# Tuning an antibody against a DUF2853 domain-containing protein

The starting design is an antibody Fv that sits across a loop and the adjoining helix of its target, a DUF2853 domain-containing protein. All structures and binding effects described here are computed, and none has been measured.

Target sequence: MADASAYAENIKKYANGGYNQAAAEKIVGHLGIALRNKDSSIVACSDSGELDRVREKWCRGKLGLAEKQGELDAAIKTICDRMSAEGGQKSRVTFYYLLAEHFGKLPELGS

Starting design: VH: EVQLVQSGAEVKKPGSSVKVSCKASGYTFSTYAISWVRQAPGQGLEWMGEIYPLIGTAYYAQKFQGRVTITADESTSTAYMELSSLRSEDTAVYYCARWAISRRSLQYWGQGTLVTVSS VL: NFMLTQPHSVSESPGKTVTISCTRSSGSIRRYGVQWYQQRPGSAPTTVIYRNNQRPSGVPDRFSGSIDSSSNSASLTISGLKTEDEADYYCQSIDRTTHSGVFGGGTKLTVL

Computed backbone of the complex, before any changes:
Amino acid sequence: MADASAYAENIKKYANGGYNQAAAEKIVGHLGIALRNKDSSIVACSDSGELDRVREKWCRGKLGLAEKQGELDAAIKTICDRMSAEGGQKSRVTFYYLLAEHFGKLPELGS
Amino acid sequence: EVQLVQSGAEVKKPGSSVKVSCKASGYTFSTYAISWVRQAPGQGLEWMGEIYPLIGTAYYAQKFQGRVTITADESTSTAYMELSSLRSEDTAVYYCARWAISRRSLQYWGQGTLVTVSS
Amino acid sequence: NFMLTQPHSVSESPGKTVTISCTRSSGSIRRYGVQWYQQRPGSAPTTVIYRNNQRPSGVPDRFSGSIDSSSNSASLTISGLKTEDEADYYCQSIDRTTHSGVFGGGTKLTVL
């Protein structure tokens, strides 16, 4: 299992429910070596191309979401707004976690 | 209680435009999409398009692309559908309805607005 | 870019069971899901089934929905038919590529 301990406090800061460690570990494993690079370890909410890739690769691809594009894009905006409260960079692990939480996919990820 | 209240019936001439309003209440307007569905006399339901107020993005059925414009005003919790270059076959009841993500359904409907296009 | 095909009309006697079909021409009906709406004359439609087989509160349990993945179709089943069930019924599913909701052509249910 991938180690997600470095991200747990940031996830708990924004998550609505209890912390699902197994789901966080799956997200870290999914992102892999992208987490070693500063730019690929964060999400830029001002970059529409990056948000399009989050929708297509994470939401539709890995999470298997069949929701309408507008629903996915609205969820991404909601997470962007939630994580913008304190400024600073937005951890990709946390962003992906919050999207999975928003769509009720954490139990499936953590199994 | 969730309500969608639409503007009143309209009689229009061919070639003109119509703009129907849909005022929402009883929920946070920005969190749900508003869809527009029409029904010609004796015909089935036809999806026209929808808007996501949170992101300001509208999506349209291909048939209506270029003739329909869907907008939302968060300050008044009101969605609008404007249909241009009207023809007699555009005579229909026009509904707004709220799309619920958790249900993947049009859960709440407006009362409908009859638009009659005749010369 | 896909169609939902429903029979034009169905009829059945009070107390009996009727099934209304809805076939999706392309893309998985199970993956994208199906909703069913009832429309009585002069009224806006109301939801009787959402997400394939879920009933909103207030809809009687004699209304049920099912999916057949092998035929890429959905069914609305109404048991114990009552005269008040006489209405038009529409299925709906979503289009991945245009992000639209697509309706079937509608089925007129007559209760004789």
């Amino acid at each position: 299992m991938a180690d997600a301990s470095a991200y747990a406090e940031n996830i708990k800061k924004y998550a609505n429910g209890g912390y699902n460690q197994a789901a966080a570990e799956k997200i870290v494993g999914h992102l892999g070596i992208a987490l070693r690079n500063k730019d690929s370890s964060i999400v830029a909410c001002s970059d529409s191309g990056e948000l399009d890739r989050v929708r297509e690769k994470w939401c539709r691809g890995k999470l298997g979401l069949a929701e309408k594009q507008g629903e996915l894009d609205a969820a991404i905006k909601t997470i962007c707004d939630r994580m913008s409260a304190e400024g600073g960079q937005k951890s990709r692990v946390t962003f992906y976690y919050l999207l999975a939480e928003h769509f009720g996919k954490l139990p499936e990820l953590g199994s | 209680e969730v309500q969608l209240v639409q503007s009143g019936a309209e009689v229009k001439k061919p070639g003109s435009s119509v703009k129907v309003s849909c005022k929402a209440s009883g929920y946070t307007f920005s969190t749900y999409a508003i869809s527009w569905v029409r029904q010609a006399p004796g015909q089935g339901l036809e999806w026209m398009g929808e808007i996501y107020p949170l992101i300001g993005t509208a999506y349209y059925a291909q048939k209506f692309q270029g003739r329909v414009t869907i907008t939302a005003d968060e300050s008044t919790s009101t969605a609008y559908m404007e249909l241009s270059s009207l023809r007699s076959e555009d005579t229909a009841v026009y509904y707004c309805a709220r799309w619920a993500i958790s249900r993947r359904s049009l859960q709440y409907w407006g009362q409908g607005t009859l638009v009659t296009v005749s010369s | 870019n896909f169609m939902l095909t429903q029979p034009h009309s169905v009829s059945e006697s009070p107390g009996k069971t009727v099934t209304i079909s809805c076939t999706r021409s392309s893309g998985s009906i199970r993956r994208y899901g199906v909703q069913w709406y009832q429309q009585r004359p002069g009224s806006a439609p109301t939801t009787v089934i959402y997400r394939n087989n879920q009933r909103p509160s207030g809809v009687p349990d004699r209304f049920s929905g099912s999916i057949d993945s092998s035929s890429n179709s959905a069914s609305l089943t109404i048991s114990g038919l009552k005269t008040e069930d006489e209405a038009d019924y529409y299925c709906q599913s979503i289009d991945r590529t245009t992000h639209s909701g697509v309706f079937g052509g509608g089925t007129k249910l007559t209760v004789l």

Residues are numbered sequentially along each chain, not by an antibody scheme. In the target's loop, K68 forms a salt bridge with heavy-chain E50 and lies against heavy-chain W99 and light-chain I94. Its neighbor E67 pairs with heavy-chain R104. Along the target's helix, G70 through K77 meet heavy-chain Y52, L54, I55 and Y59, all in CDR-H2.

Each design below is made from the incumbent, the best design so far, and compared with it.

## What does heavy-chain E50L/Y52E do?

Predicted affinity falls sharply. Leucine cannot replace E50's salt bridge to target K68, and glutamate puts a negative charge where Y52 rested against target G70 and the acidic E71. Either change could be costly, but the design yields no reliable bound structure to inspect.

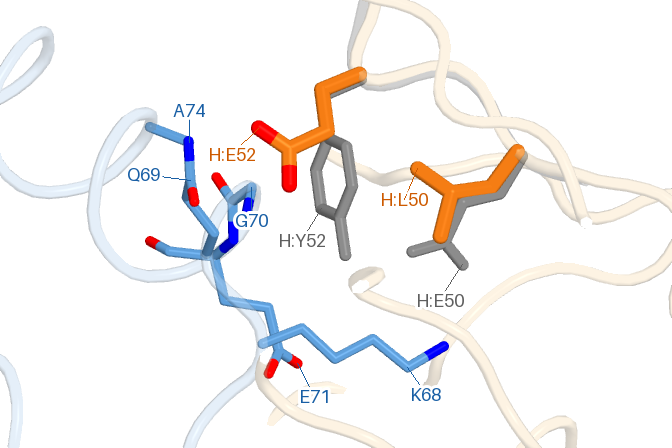
Heavy-chain E50L/Y52E laid onto the incumbent's pose near target K68, G70 and E71, with old side chains gray, new ones orange and target residues blue. In every panel, a dashed line is a polar contact in that particular model; the discussion ignores those that don't recur across predictions.

## How does heavy-chain Y59Q with light-chain R96Q fare?

This design underperforms badly in silico. In the incumbent, heavy-chain Y59 covers target G70, while light-chain R96 sits near another positive charge, target R60. Glutamine should ease that repulsion, which makes the lost tyrosine the likelier problem, though the new complex is too uncertain to confirm it.

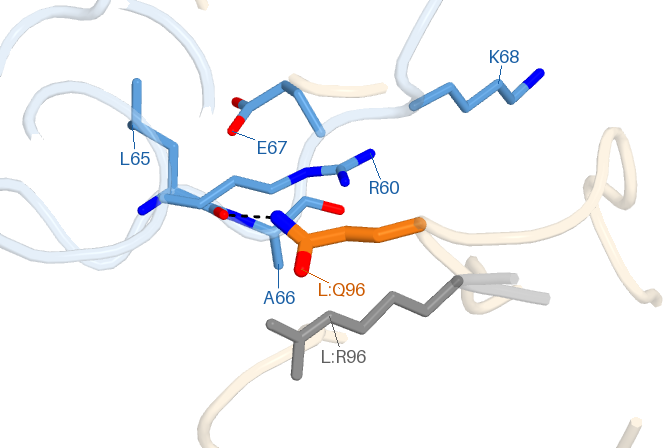
Light-chain R96Q beside target R60 and the loop from L65 to K68.

## What happens with heavy-chain Y52R?

The mutation is predicted to be strongly deleterious. Arginine might seem a good partner for target E71, yet no dependable binding mode emerges. The tyrosine ring's fit against target G70 and E71 probably matters more than a complementary charge.

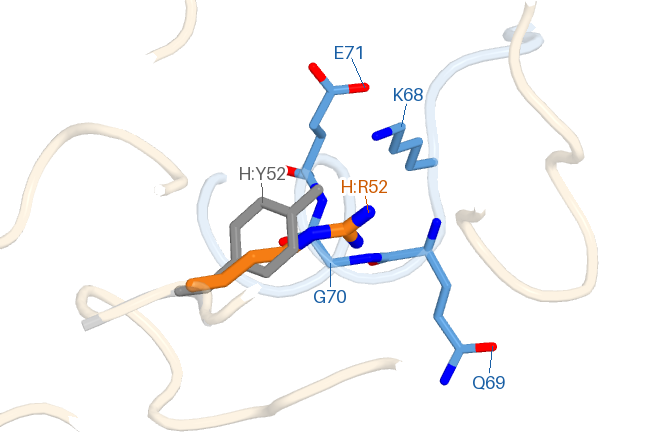
Heavy-chain Y52R laid onto the incumbent's pose, with target K68 through E71.

## What about heavy-chain Y52D/Y59V?

The pair is predicted to weaken binding greatly. Both rings that lay against target G70 are gone, and the antibody cannot be placed with confidence. Glycine leaves the helix backbone exposed, a surface that a broad ring plausibly covers better than a short aspartate or valine.

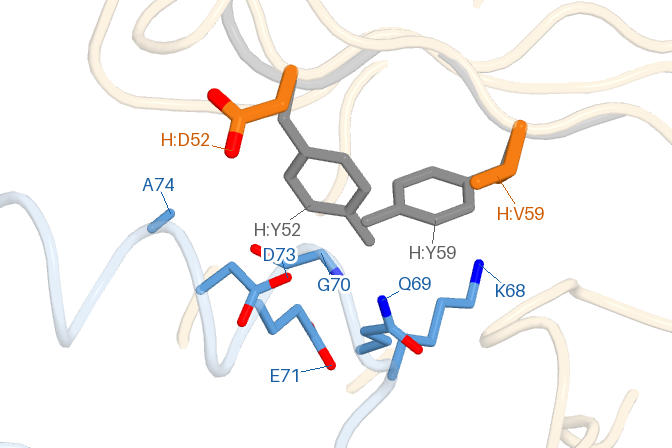
Heavy-chain Y52D/Y59V laid onto the incumbent's pose near target G70, E71 and D73.

## What does light-chain G101T change?

Predicted affinity rises, and this design becomes the incumbent. The CDR-L3 glycine only grazed target K68, whereas threonine hydrogen-bonds to it. An extra polar partner for a lysine already surrounded by antibody side chains likely explains the gain. Elsewhere, heavy-chain L54 picks up target T78, and heavy-chain I55 loses target A74.

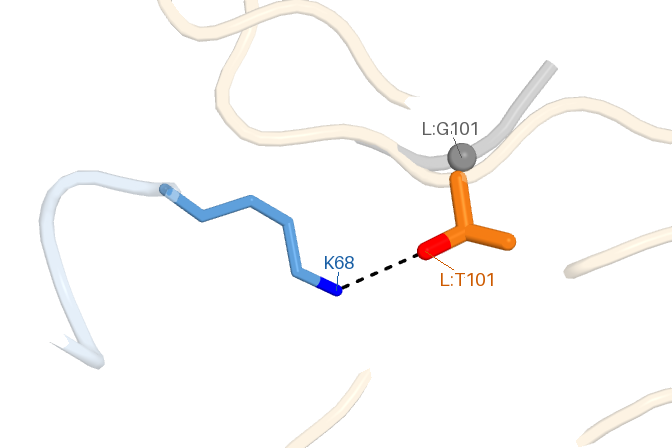
Light-chain G101T next to target K68.

## How does heavy-chain Y52Q/L54E compare?

It underperforms the new incumbent by a wide margin in silico. The Y52 ring is lost again, and a charge replaces L54, which nestled against target A74, K77 and T78. Glutamate could in principle pair with K77, but no trustworthy complex is predicted, suggesting that this helix prefers nonpolar packing.

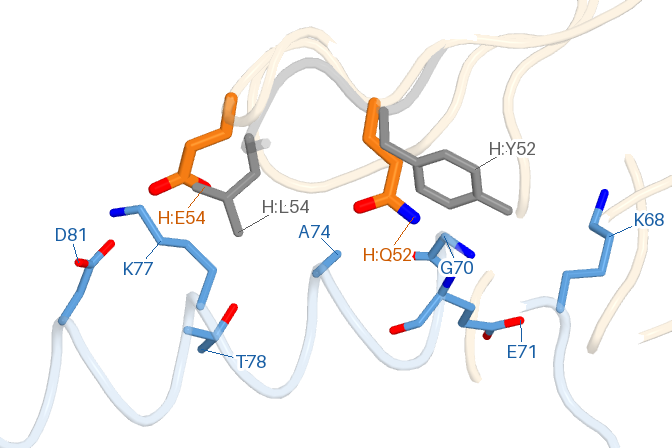
Heavy-chain Y52Q/L54E laid onto the incumbent's pose along target G70, E71, A74, K77 and T78.

## What is the effect of heavy-chain Y59L?

Predicted affinity falls steeply. Leucine is hydrophobic but lacks the flat ring that covered target G70, and the docking becomes uncertain. Since this mutation stands alone, it supports the idea that losing Y59 also hurt the earlier designs carrying glutamine or valine there.

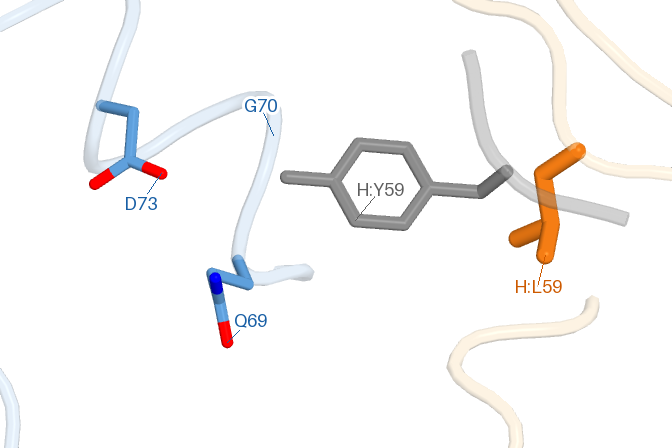
Heavy-chain Y59L near target Q69, G70 and D73.

## What comes of heavy-chain I101H with light-chain H99D?

Together they are predicted to strengthen binding, and both are carried forward. Heavy-chain I101, in CDR-H3, leaned on target E71. Histidine reaches target H102 and F103 instead and hydrogen-bonds to the H102 backbone, which an isoleucine side chain cannot do.

Light-chain D99 keeps the old contact with target Q69, adds a hydrogen bond to its backbone and touches K68. Heavy-chain I55 also regains target A74. Either mutation could account for the improvement.

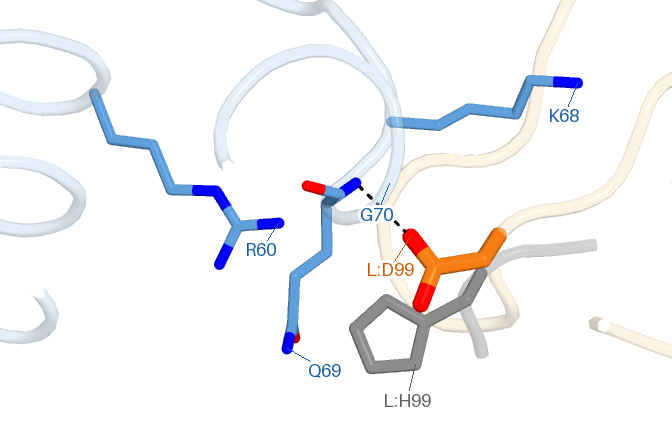
Light-chain H99D with target R60, K68, Q69 and G70.

## How does light-chain I94V fare?

This mutation is predicted to be neutral, so the incumbent keeps I94. Valine is one carbon smaller but still rests against target K68. Either branched hydrophobic side chain seems sufficient to flank the lysine.

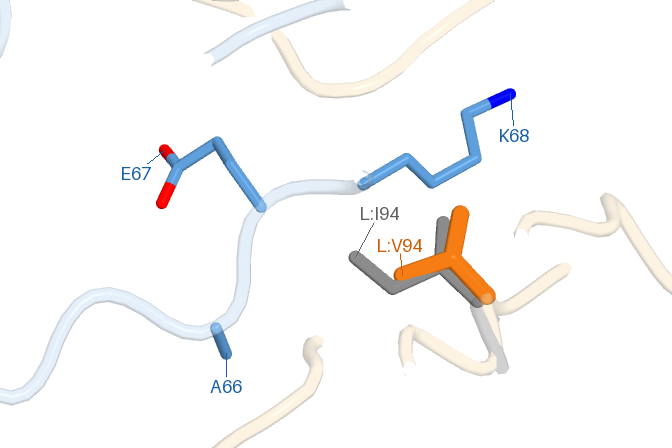
Light-chain I94V beside target A66, E67 and K68.

## What about heavy-chain L54I with light-chain R96S?

The design outperforms the incumbent in silico and takes its place. Heavy-chain I54 touches the same target residues as leucine did: A74, K77 and T78. Light-chain S96 makes little contact, but it removes the positive charge that pressed against target R60.

Relief of that repulsion is a plausible explanation, though the two mutations are not separated and other contacts shift. Heavy-chain Y52 gains target A74, and the heavy-chain S102 backbone bonds to target E71. Meanwhile, heavy-chain I55 and H101 and light-chain R31 lose contact with target A74, F103 and G64, respectively.

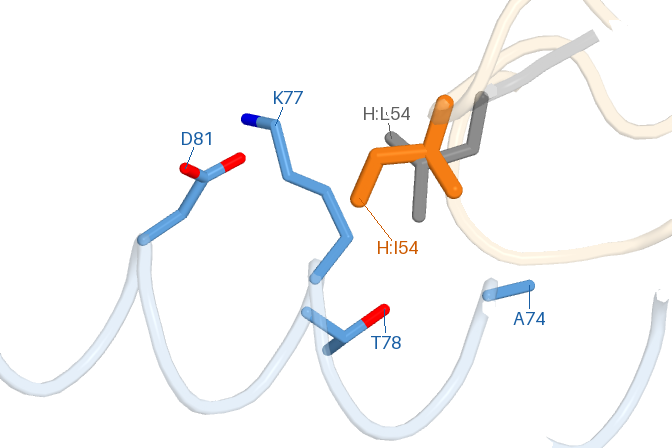
Heavy-chain L54I against target A74, K77, T78 and D81.

## What does heavy-chain Y52R/I55Y do?

Binding is predicted to weaken severely, with no credible pose. Y52 covered target G70, E71 and A74, and I55 lay against target D73 and K77. Y52R was already damaging alone, so it may explain the whole loss. A tyrosine at position 55 evidently does not compensate.

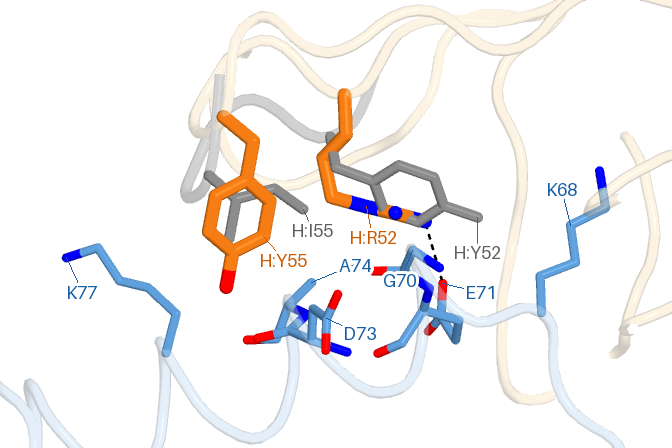
Heavy-chain Y52R/I55Y near target G70, E71, D73, A74 and K77.

## What happens with light-chain R51K/T101R?

The pair is predicted to be deleterious. Light-chain R51 formed a salt bridge with target E67, but the shorter lysine holds no lasting contact. At position 101, arginine replaces threonine's hydrogen bond to target K68 with a neighboring like charge.

Heavy-chain W99 also loses its packing against K68. Heavy-chain H101 gains contacts with target E71, H102 and F103, apparently too little to offset the poorer electrostatics.

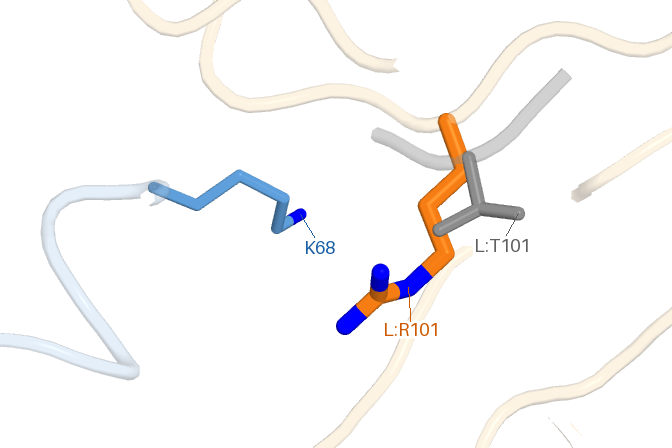
Light-chain T101R next to target K68.

## What is the effect of light-chain D99H?

Predicted affinity is essentially unchanged, and D99 stays. The restored histidine still touches target K68 and Q69, with the backbone hydrogen bond moving from Q69 to G70. This hints that heavy-chain I101H drove the earlier gain it shared with light-chain H99D, although the surrounding design has since changed.

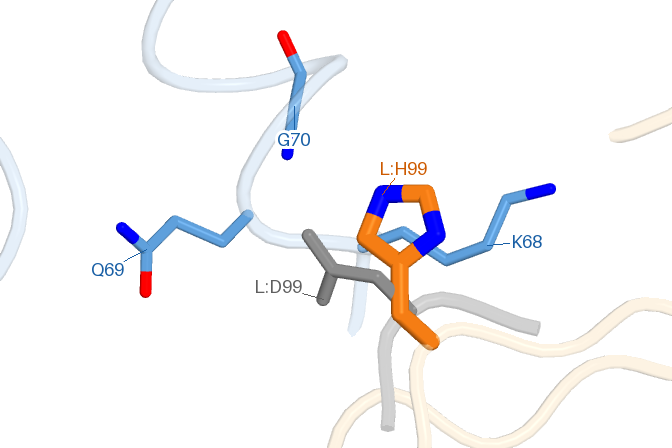
Light-chain D99H beside target K68, Q69 and G70.

## How does heavy-chain R104K with light-chain D99N compare?

The combination is predicted to be beneficial and becomes the incumbent. Heavy-chain K104 preserves the salt bridge to target E67. Light-chain N99 hydrogen-bonds to the backbones of both target Q69 and G70, where aspartate bonded only to Q69. Its neutral amide, able to donate as well as accept, may suit that stretch.

Light-chain S96 gains hydrogen bonds to target R60, and light-chain R31 recovers its bond to the target G64 backbone, while some heavy-chain contacts lapse. Neither mutation can be credited alone.

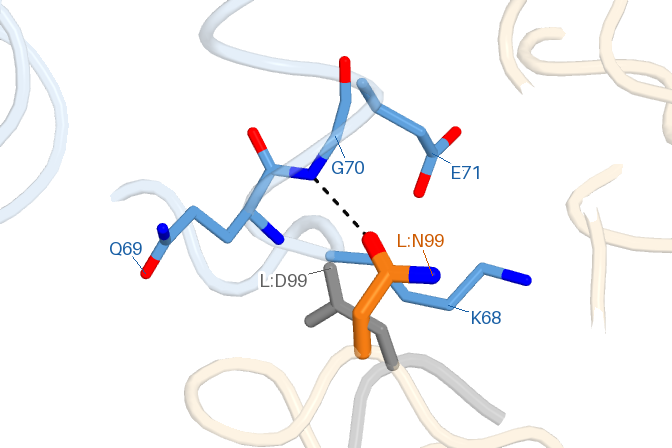
Light-chain D99N with target K68 through E71.

## What does this target want from a binder?

That last design ranks best overall and far outperforms the start in silico, with a confidently predicted interface. It carries heavy-chain L54I/I101H/R104K and light-chain R96S/H99N/G101T.

Final design: VH: EVQLVQSGAEVKKPGSSVKVSCKASGYTFSTYAISWVRQAPGQGLEWMGEIYPIIGTAYYAQKFQGRVTITADESTSTAYMELSSLRSEDTAVYYCARWAHSRKSLQYWGQGTLVTVSS VL: NFMLTQPHSVSESPGKTVTISCTRSSGSIRRYGVQWYQQRPGSAPTTVIYRNNQRPSGVPDRFSGSIDSSSNSASLTISGLKTEDEADYYCQSIDSTTNSTVFGGGTKLTVL

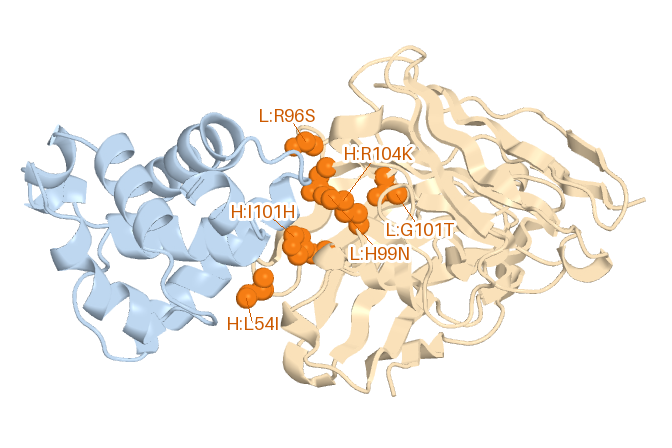
The whole final complex, with the target pale blue, the antibody pale orange and side chains that differ from the start as orange spheres.

On the target's helix, the predictions favor tyrosines at heavy-chain 52 and 59 over G70, with branched hydrophobic residues at heavy-chain 54 and 55 toward K77. Every design that replaces either tyrosine fares far worse.

In the target's loop, they favor surrounding K68 with an acid at heavy-chain 50, a hydroxyl at light-chain 101, and packing from heavy-chain W99 and isoleucine or valine at light-chain 94. Target E67 pairs with arginine or lysine at heavy-chain 104. Polar residues complete the interface: histidine at heavy-chain 101, serine at light-chain 96 and a backbone-bonding side chain at light-chain 99, though their support comes mostly from paired mutations.

The predictions argue against trading the tyrosine rings for charges, even complementary ones, and against giving up salt bridges or placing positive side chains beside target K68 or R60.